# Reading a nanobody interface on citrate lyase acyl carrier protein

The starting design is a 120-residue nanobody (VHH), modelled against the strands and neighboring loops of citrate lyase acyl carrier protein from Bacillota.

Target sequence: MRVTRTAKAGTLESNDIFIMVSPSEAEGVTLELQSIVLAQFGRQIRETILRTVAARGVTQISILAQDRGALDYTIEARVETALDRALAEPGVIL

Starting design: QVQLVESGGGLVQPGGSLRLSCAASGFTFKKSAMTWVRQAPGKGPEWIAVISSGGFTQRTDSTKGRFTISRDNAKNTLYLQMTSLKPEDTALYYCAKSDVVIDGDDREYRGPGTQVTVSS

Folding the sequences together gives this model.
Amino acid sequence: MRVTRTAKAGTLESNDIFIMVSPSEAEGVTLELQSIVLAQFGRQIRETILRTVAARGVTQISILAQDRGALDYTIEARVETALDRALAEPGVIL
Amino acid sequence: QVQLVESGGGLVQPGGSLRLSCAASGFTFKKSAMTWVRQAPGKGPEWIAVISSGGFTQRTDSTKGRFTISRDNAKNTLYLQMTSLKPEDTALYYCAKSDVVIDGDDREYRGPGTQVTVSS
Repeated sequence: MRVTRTAKAGTLESNDIFIMVSPSEAEGVTLELQSIVLAQFGRQIRETILRTVAARGVTQISILAQDRGALDYTIEARVETALDRALAEPGVIL
Repeated sequence: QVQLVESGGGLVQPGGSLRLSCAASGFTFKKSAMTWVRQAPGKGPEWIAVISSGGFTQRTDSTKGRFTISRDNAKNTLYLQMTSLKPEDTALYYCAKSDVVIDGDDREYRGPGTQVTVSS
């Protein structure tokens, strides 16, 4: 499954993560990640994002993530919401 | 080698405007998301705004829409337009990017920053 439009979820605020998903020209998942805890938790944040994307069956996507200390369940929720918005039919409000 | 160099900071009175620039080299600028970050003395970093390679943006609520991020891919330059500046905007402002890591550590690259001081 591939993403065909850009969508966003989350914010740049404390304890949140901003997720933007976009169409990718190449097969596979591309992730650009910035985080206030990148050195300590970057691997875990990446794994949570990629696991959530894989669970939705998405195999071709570009992801931009800006983390301000989100907990794992917040990360999962923001990724799922961004994917819901990107995969919704035009005119469906989510 | 990734290089990011900020400019355009300085001393400005409350209510004033500044335009910050970030000159980028050593990577494919147009394919990278870019971020402006500020850090005031005694505070942690605050992500002000991000812009995707495709030009989509998100801003922090704390600046109440007074700051606008933009990019010029032909000039490999990132901008932050600041208006209605307030003393609480006094900080070191720097631009940043993260690398796309296929098989290794995530990395974050930042410039040395440009100082913005808002004082009467």

Every structure and outcome here reflects a computational prediction of the interface, not a laboratory measurement. Residues are numbered sequentially along each chain, without an antibody numbering scheme.

In the binder's CDR2, V50 and Q58 lie against target L12 and F18, while S52 and F56 meet target M20. Binder T57 and Q58 hydrogen-bond to target K8. In CDR1, A33 reaches target E32 and L64, and T35 bonds to target Q34. The framework sets W47 against target I36 and R68, and T60 and D61 beside target E13. CDR3 touches target T30, L33, Q34 and L38, and its D106 forms a salt bridge with target R46.

Each design is made from and compared with the best so far, called the working design.

## F to D at position 56 and Q to L at position 58

This design's affinity is estimated to be far lower than the starting design's. Binder F56 had covered target T6 and M20, while Q58 bonded to target K8 and rested on L12 and F18. The variant has no reliable placement, and this comparison cannot separate the two mutations. Neither is kept.

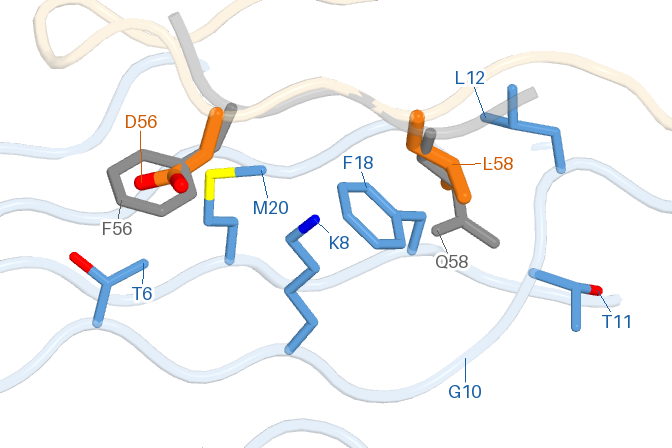
Binder F to D at position 56 and Q to L at position 58, with old side chains gray, new ones orange, and target residues including T6, K8, L12, F18 and M20 blue. In every panel, a dashed line is a polar contact in that particular model; some don't hold up in repeat predictions, and the text doesn't count them.

## D to N at position 99

The mutation brings a predicted gain in affinity. Binder D99, in CDR3, had no lasting target contact, whereas N99 makes a backbone-to-backbone hydrogen bond with target L33. Since the bond uses only main-chain atoms, the side chain probably helps indirectly, perhaps because removing its negative charge lets the loop settle against the strand. This becomes the working design.

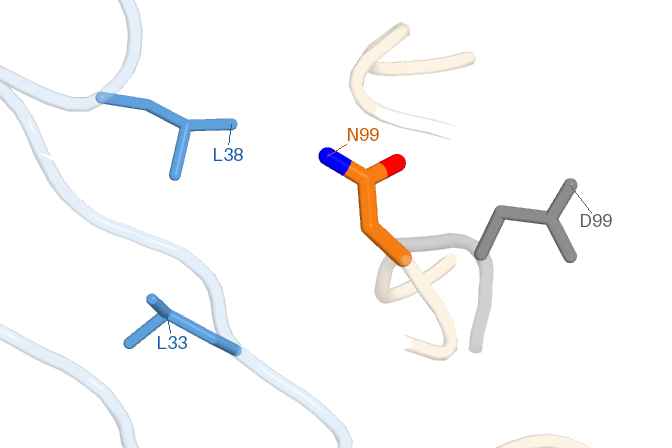
Binder D to N at position 99, with target L33 and L38.

## A to S at position 33

Recognition of the target is predicted to be about equal to the working design's. Serine preserves alanine's backbone bond to target E32 and its contact with L64, and adds another hydrogen bond to E32. A new bond may only repay the cost of taking polar groups away from water. Alanine stays.

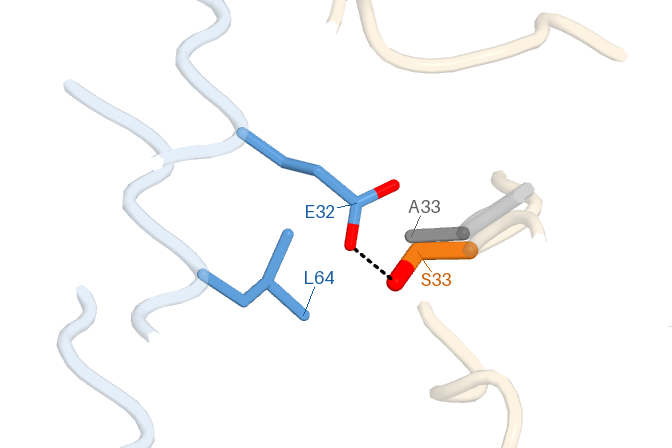
Binder A to S at position 33, with target E32 and L64.

## A to V at position 33

Estimated affinity falls far below that of the working design, and the variant finds no dependable pose. Alanine and serine both fit beside target E32 and L64, so valine's branched side chain is probably too bulky for the space. The mutation is dropped.

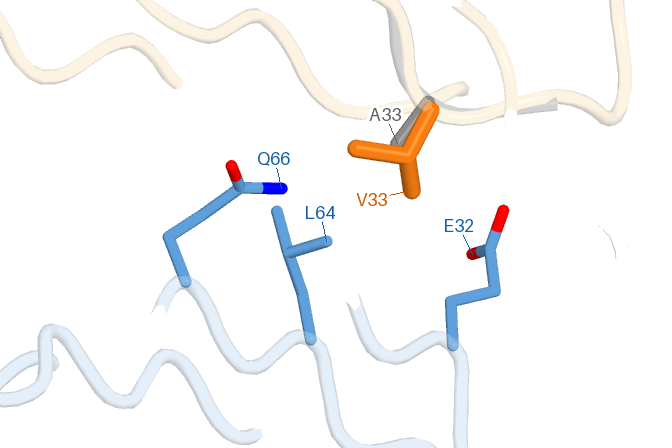
Binder A to V at position 33, laid onto the earlier design's pose, with target E32, L64 and Q66.

## T to G at position 57

The result is a predicted loss of affinity. The backbone hydrogen bond to target K8 survives, so the contacts do not explain the loss. Glycine may make CDR2 more flexible and costlier to hold in its bound shape. Threonine remains.

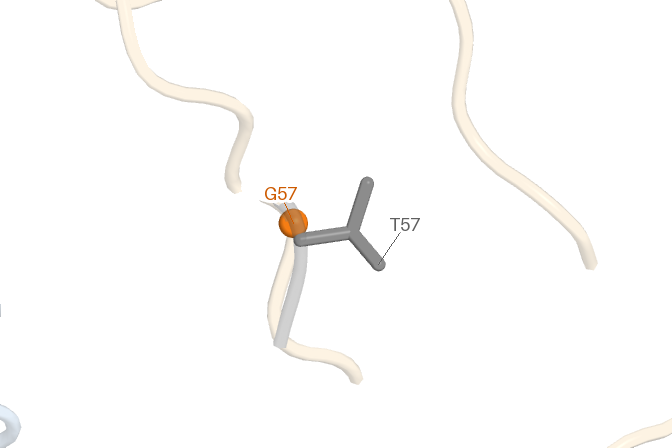
Binder T to G at position 57, with no target residue near enough to draw.

## V to Q at position 101

Modelled recognition is about the same as in the working design. Binder V101 pairs its backbone with that of target L31 and packs against L31, L33 and R46, whereas glutamine only grazes L31. The contacts do not explain why so much can go at so little cost. Valine is retained.

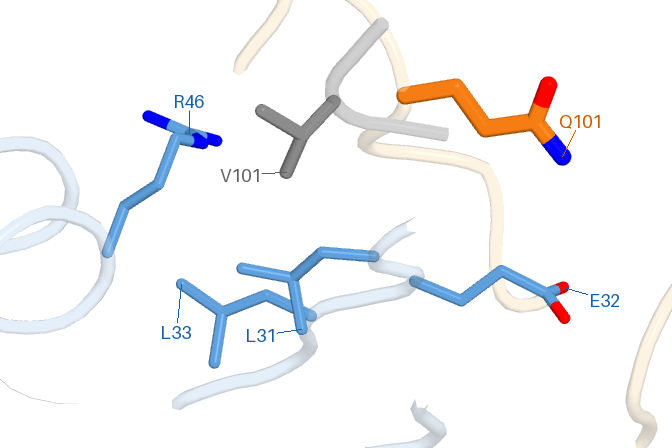
Binder V to Q at position 101, with target L31, E32, L33 and R46.

## T to Q at position 35 and R to L at position 59

Affinity is estimated to be close to the working design's. Binder position 35 trades a hydrogen bond to target Q34 for packing against Q34 and Q66, while position 59 just brushes target L12 with either residue.

Elsewhere, binder T60 and D61 gain contact with target L12 and E13, respectively. Binder Q58 loses its bond to target K8, and binder S98 its contact with target Q34. These changes may offset one another, and neither mutation is carried forward.

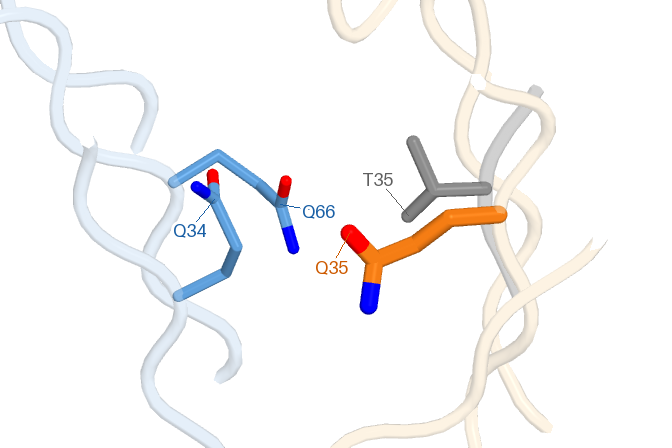
Binder T to Q at position 35, with target Q34 and Q66.

## Q to I at position 58

This mutation gives a large predicted loss of affinity. Glutamine lies along target L12 and F18 and offers a polar tip to K8. Isoleucine is nonpolar and branches next to the backbone, and the variant cannot be placed with confidence. Both shape and polarity may matter, and glutamine stays.

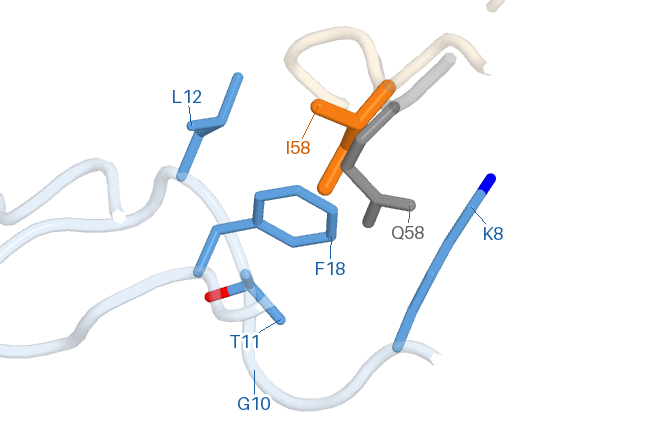
Binder Q to I at position 58, with target K8, L12 and F18.

## F to G at position 56

The variant is expected to recognize the target about as well as the working design does. The phenylalanine ring had rested on target T6 and M20, and glycine leaves only a faint touch on M20. The ring therefore seems dispensable, a reminder that a visible contact need not contribute much. With no gain, the working design keeps F56.

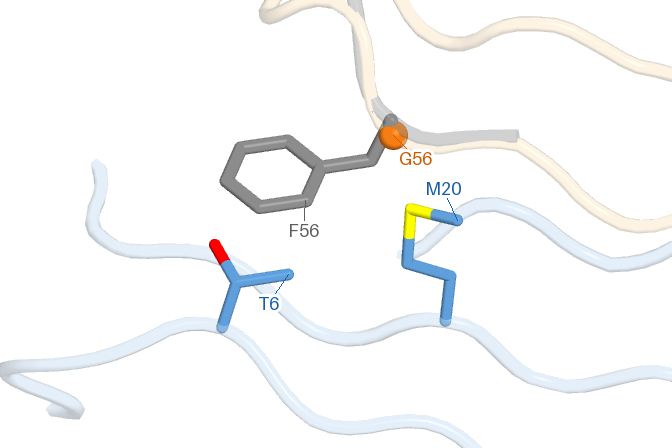
Binder F to G at position 56, with target T6 and M20.

## Q to L at position 58

Estimated affinity is far lower than the working design's, and no trustworthy pose emerges. Leucine might seem a natural partner for target L12 and F18, but like isoleucine it is branched and lacks glutamine's amide. This mutation alone could account for the earlier loss when it was paired with aspartate at position 56, though that does not show the aspartate to be harmless. It is not kept.

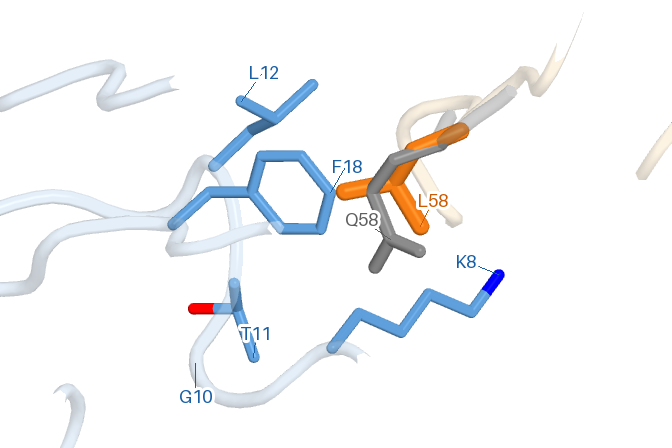
Binder Q to L at position 58, with target K8, L12 and F18.

## S to D at position 52 and F to W at position 56

The pair produces a large predicted drop in affinity. In the working design, binder S52 lightly touches target M20 and L64, and binder F56 covers target T6 and M20. The variant's placement is uncertain. A charge near nonpolar residues, a larger ring, or both could be responsible, and both mutations are discarded.

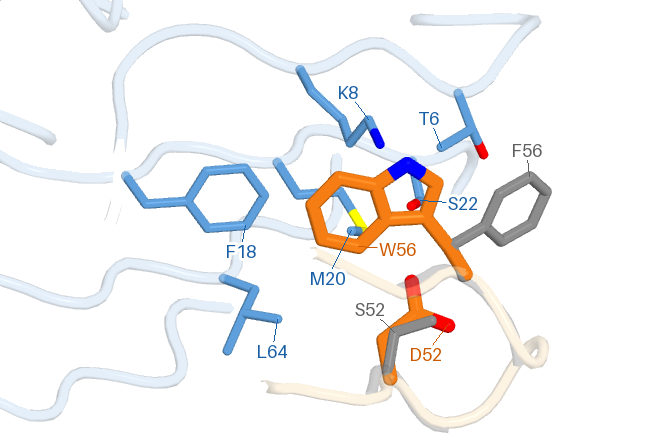
Binder S to D at position 52 and F to W at position 56, laid onto the earlier design's pose, with target residues including T6, F18, M20 and L64.

## I to T at position 102

Predicted recognition is greatly improved over the working design. Binder I102 scarcely reached target T30. Threonine packs against target T30, L31 and L50 and hydrogen-bonds to the L31 backbone, although binder S98 loses contact with target Q34.

Threonine probably suits this spot because it is compact and offers both a hydroxyl for the strand's backbone and a methyl for nearby leucines. It joins N99 in the new working design.

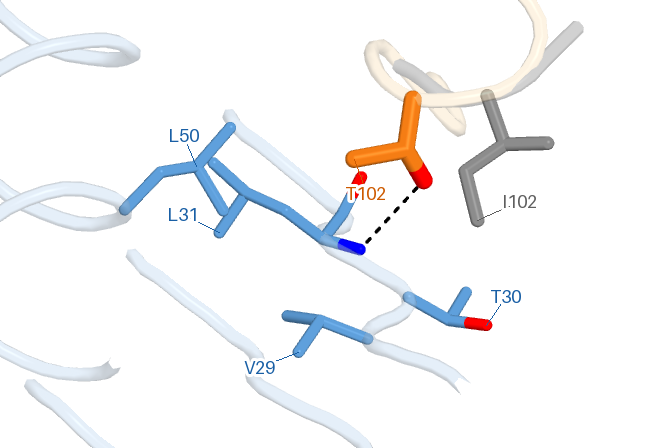
Binder I to T at position 102, with target V29, T30, L31 and L50.

## V to S at position 50

This design's affinity is estimated to be far below the working design's. Binder V50 sits against target F18 and Q66, and with serine there is no convincing pose. A smaller, polar side chain probably leaves the F18 ring poorly covered. Valine stays.

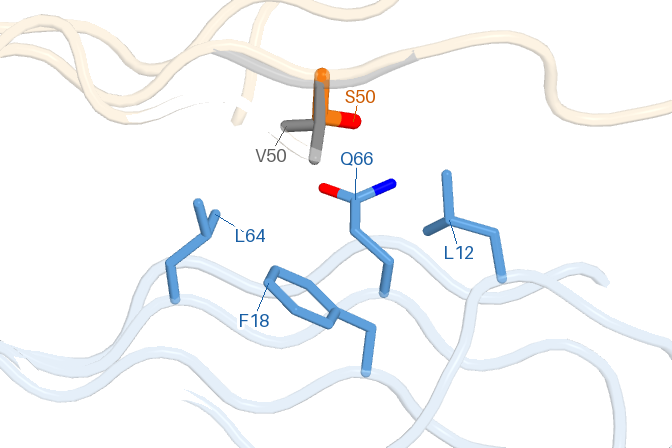
Binder V to S at position 50, laid onto the earlier design's pose, with target L12, F18, L64 and Q66.

## Q to I at position 58, with binder T102 present

The mutation again brings a large predicted loss of affinity. This time the variant has a pose, with isoleucine touching target L12 and F18 as glutamine does. However, binder V50 shifts from target F18 to L12, and binder T57 loses its backbone bond to target K8, while binder S98 regains target Q34.

Binder Q58 has no bond to target K8 in this working design, so that bond cannot be the whole explanation. A branched side chain may instead disturb how the neighboring CDR2 residues sit. Glutamine is retained.

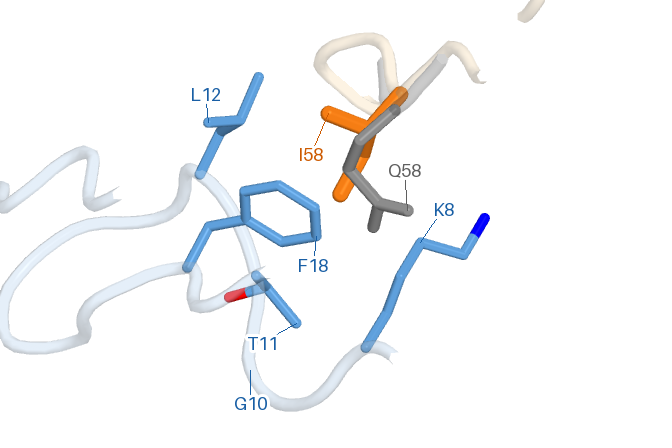
Binder Q to I at position 58, with target K8, G10, T11, L12 and F18.

## K to R at position 31

Computed recognition is essentially unchanged. Both side chains are positively charged and only skim target E32, so the swap changes little at the interface. The working design keeps lysine.

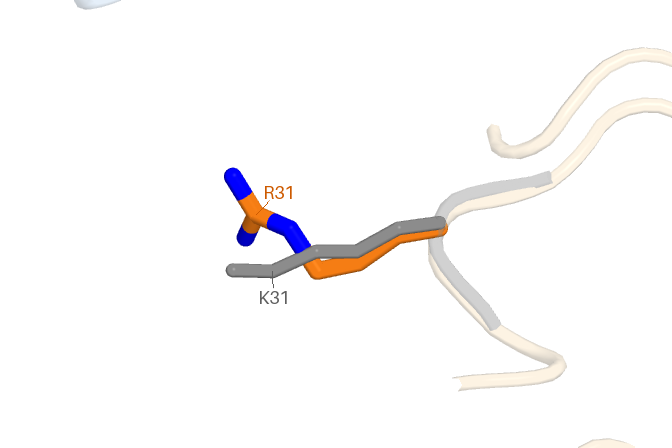
Binder K to R at position 31, with no target residue close enough to show.

## S to L at position 98 and N to R at position 99

Affinity is estimated to be higher than the working design's. Binder S98 touched target E32, and leucine extends that contact to Q34 and L64. Binder R99 preserves the backbone bond with target L33 and adds packing against L38. Elsewhere, binder V50 gains contact with target L64, and binder E108 loses contact with target L38.

The longer side chains may fill the interface more completely, since even arginine has a nonpolar stem that can lie against leucine. Neither mutation can be credited alone, and both enter the working design.

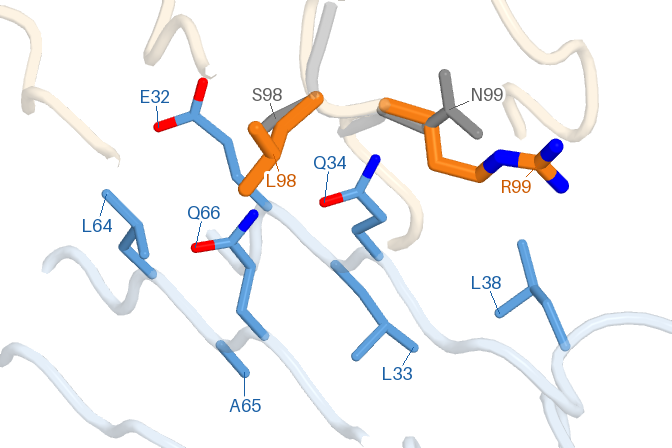
Binder S to L at position 98 and N to R at position 99, with target residues including E32, L33, Q34, L38 and L64.

## T to F at position 35

The outcome is a large predicted loss of affinity. In the working design, binder T35 hydrogen-bonds to target Q66, whereas phenylalanine packs against Q34 and Q66 without that bond. Glutamine made similar contacts in an earlier double mutant with no net penalty, which suggests that a rigid, nonpolar ring is a poor match for these target amides. Threonine remains.

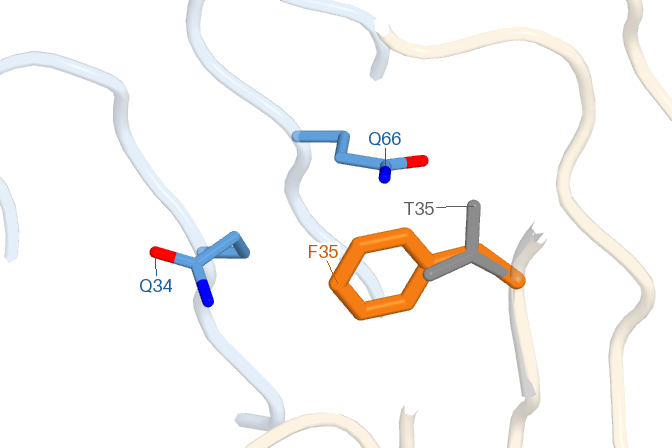
Binder T to F at position 35, with target Q34 and Q66.

## The final design and what the target favors

The best design overall differs from the start by S to L at position 98, D to R at position 99 (by way of N), and I to T at position 102. It is predicted to bind far better than the starting design, and its interface is modelled with confidence.

Final sequence: QVQLVESGGGLVQPGGSLRLSCAASGFTFKKSAMTWVRQAPGKGPEWIAVISSGGFTQRTDSTKGRFTISRDNAKNTLYLQMTSLKPEDTALYYCAKLRVVTDGDDREYRGPGTQVTVSS

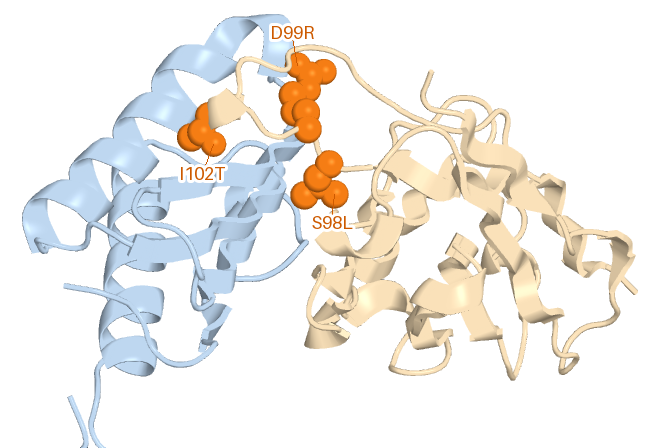
The whole final complex, with the target pale blue, the binder pale orange, and side chains that differ from the start as orange spheres.

The predictions favor a CDR3 that runs along the target's strand, with the backbones of binder positions 99 and 101 bonded to target L33 and L31. A compact, hydrogen-bonding threonine suits binder position 102. At 99, asparagine is preferred to aspartate, and arginine together with leucine at 98 fares better still.

Over target L12 and F18, the predictions favor a nonpolar valine at binder position 50 and an unbranched, polar-tipped glutamine at 58, with threonine preferred to glycine at 57. CDR1 is best served by a small residue at 33 and a polar one at 35. Binder W47, T60 and D61 supply framework contacts, but are never varied. Binder positions 31, 56 and 101 each tolerate the single substitution tested alone.

The binder changes that the predictions advise against are valine at 33, phenylalanine at 35, serine at 50, glycine at 57, leucine or isoleucine at 58, and aspartate at 52 combined with tryptophan at 56.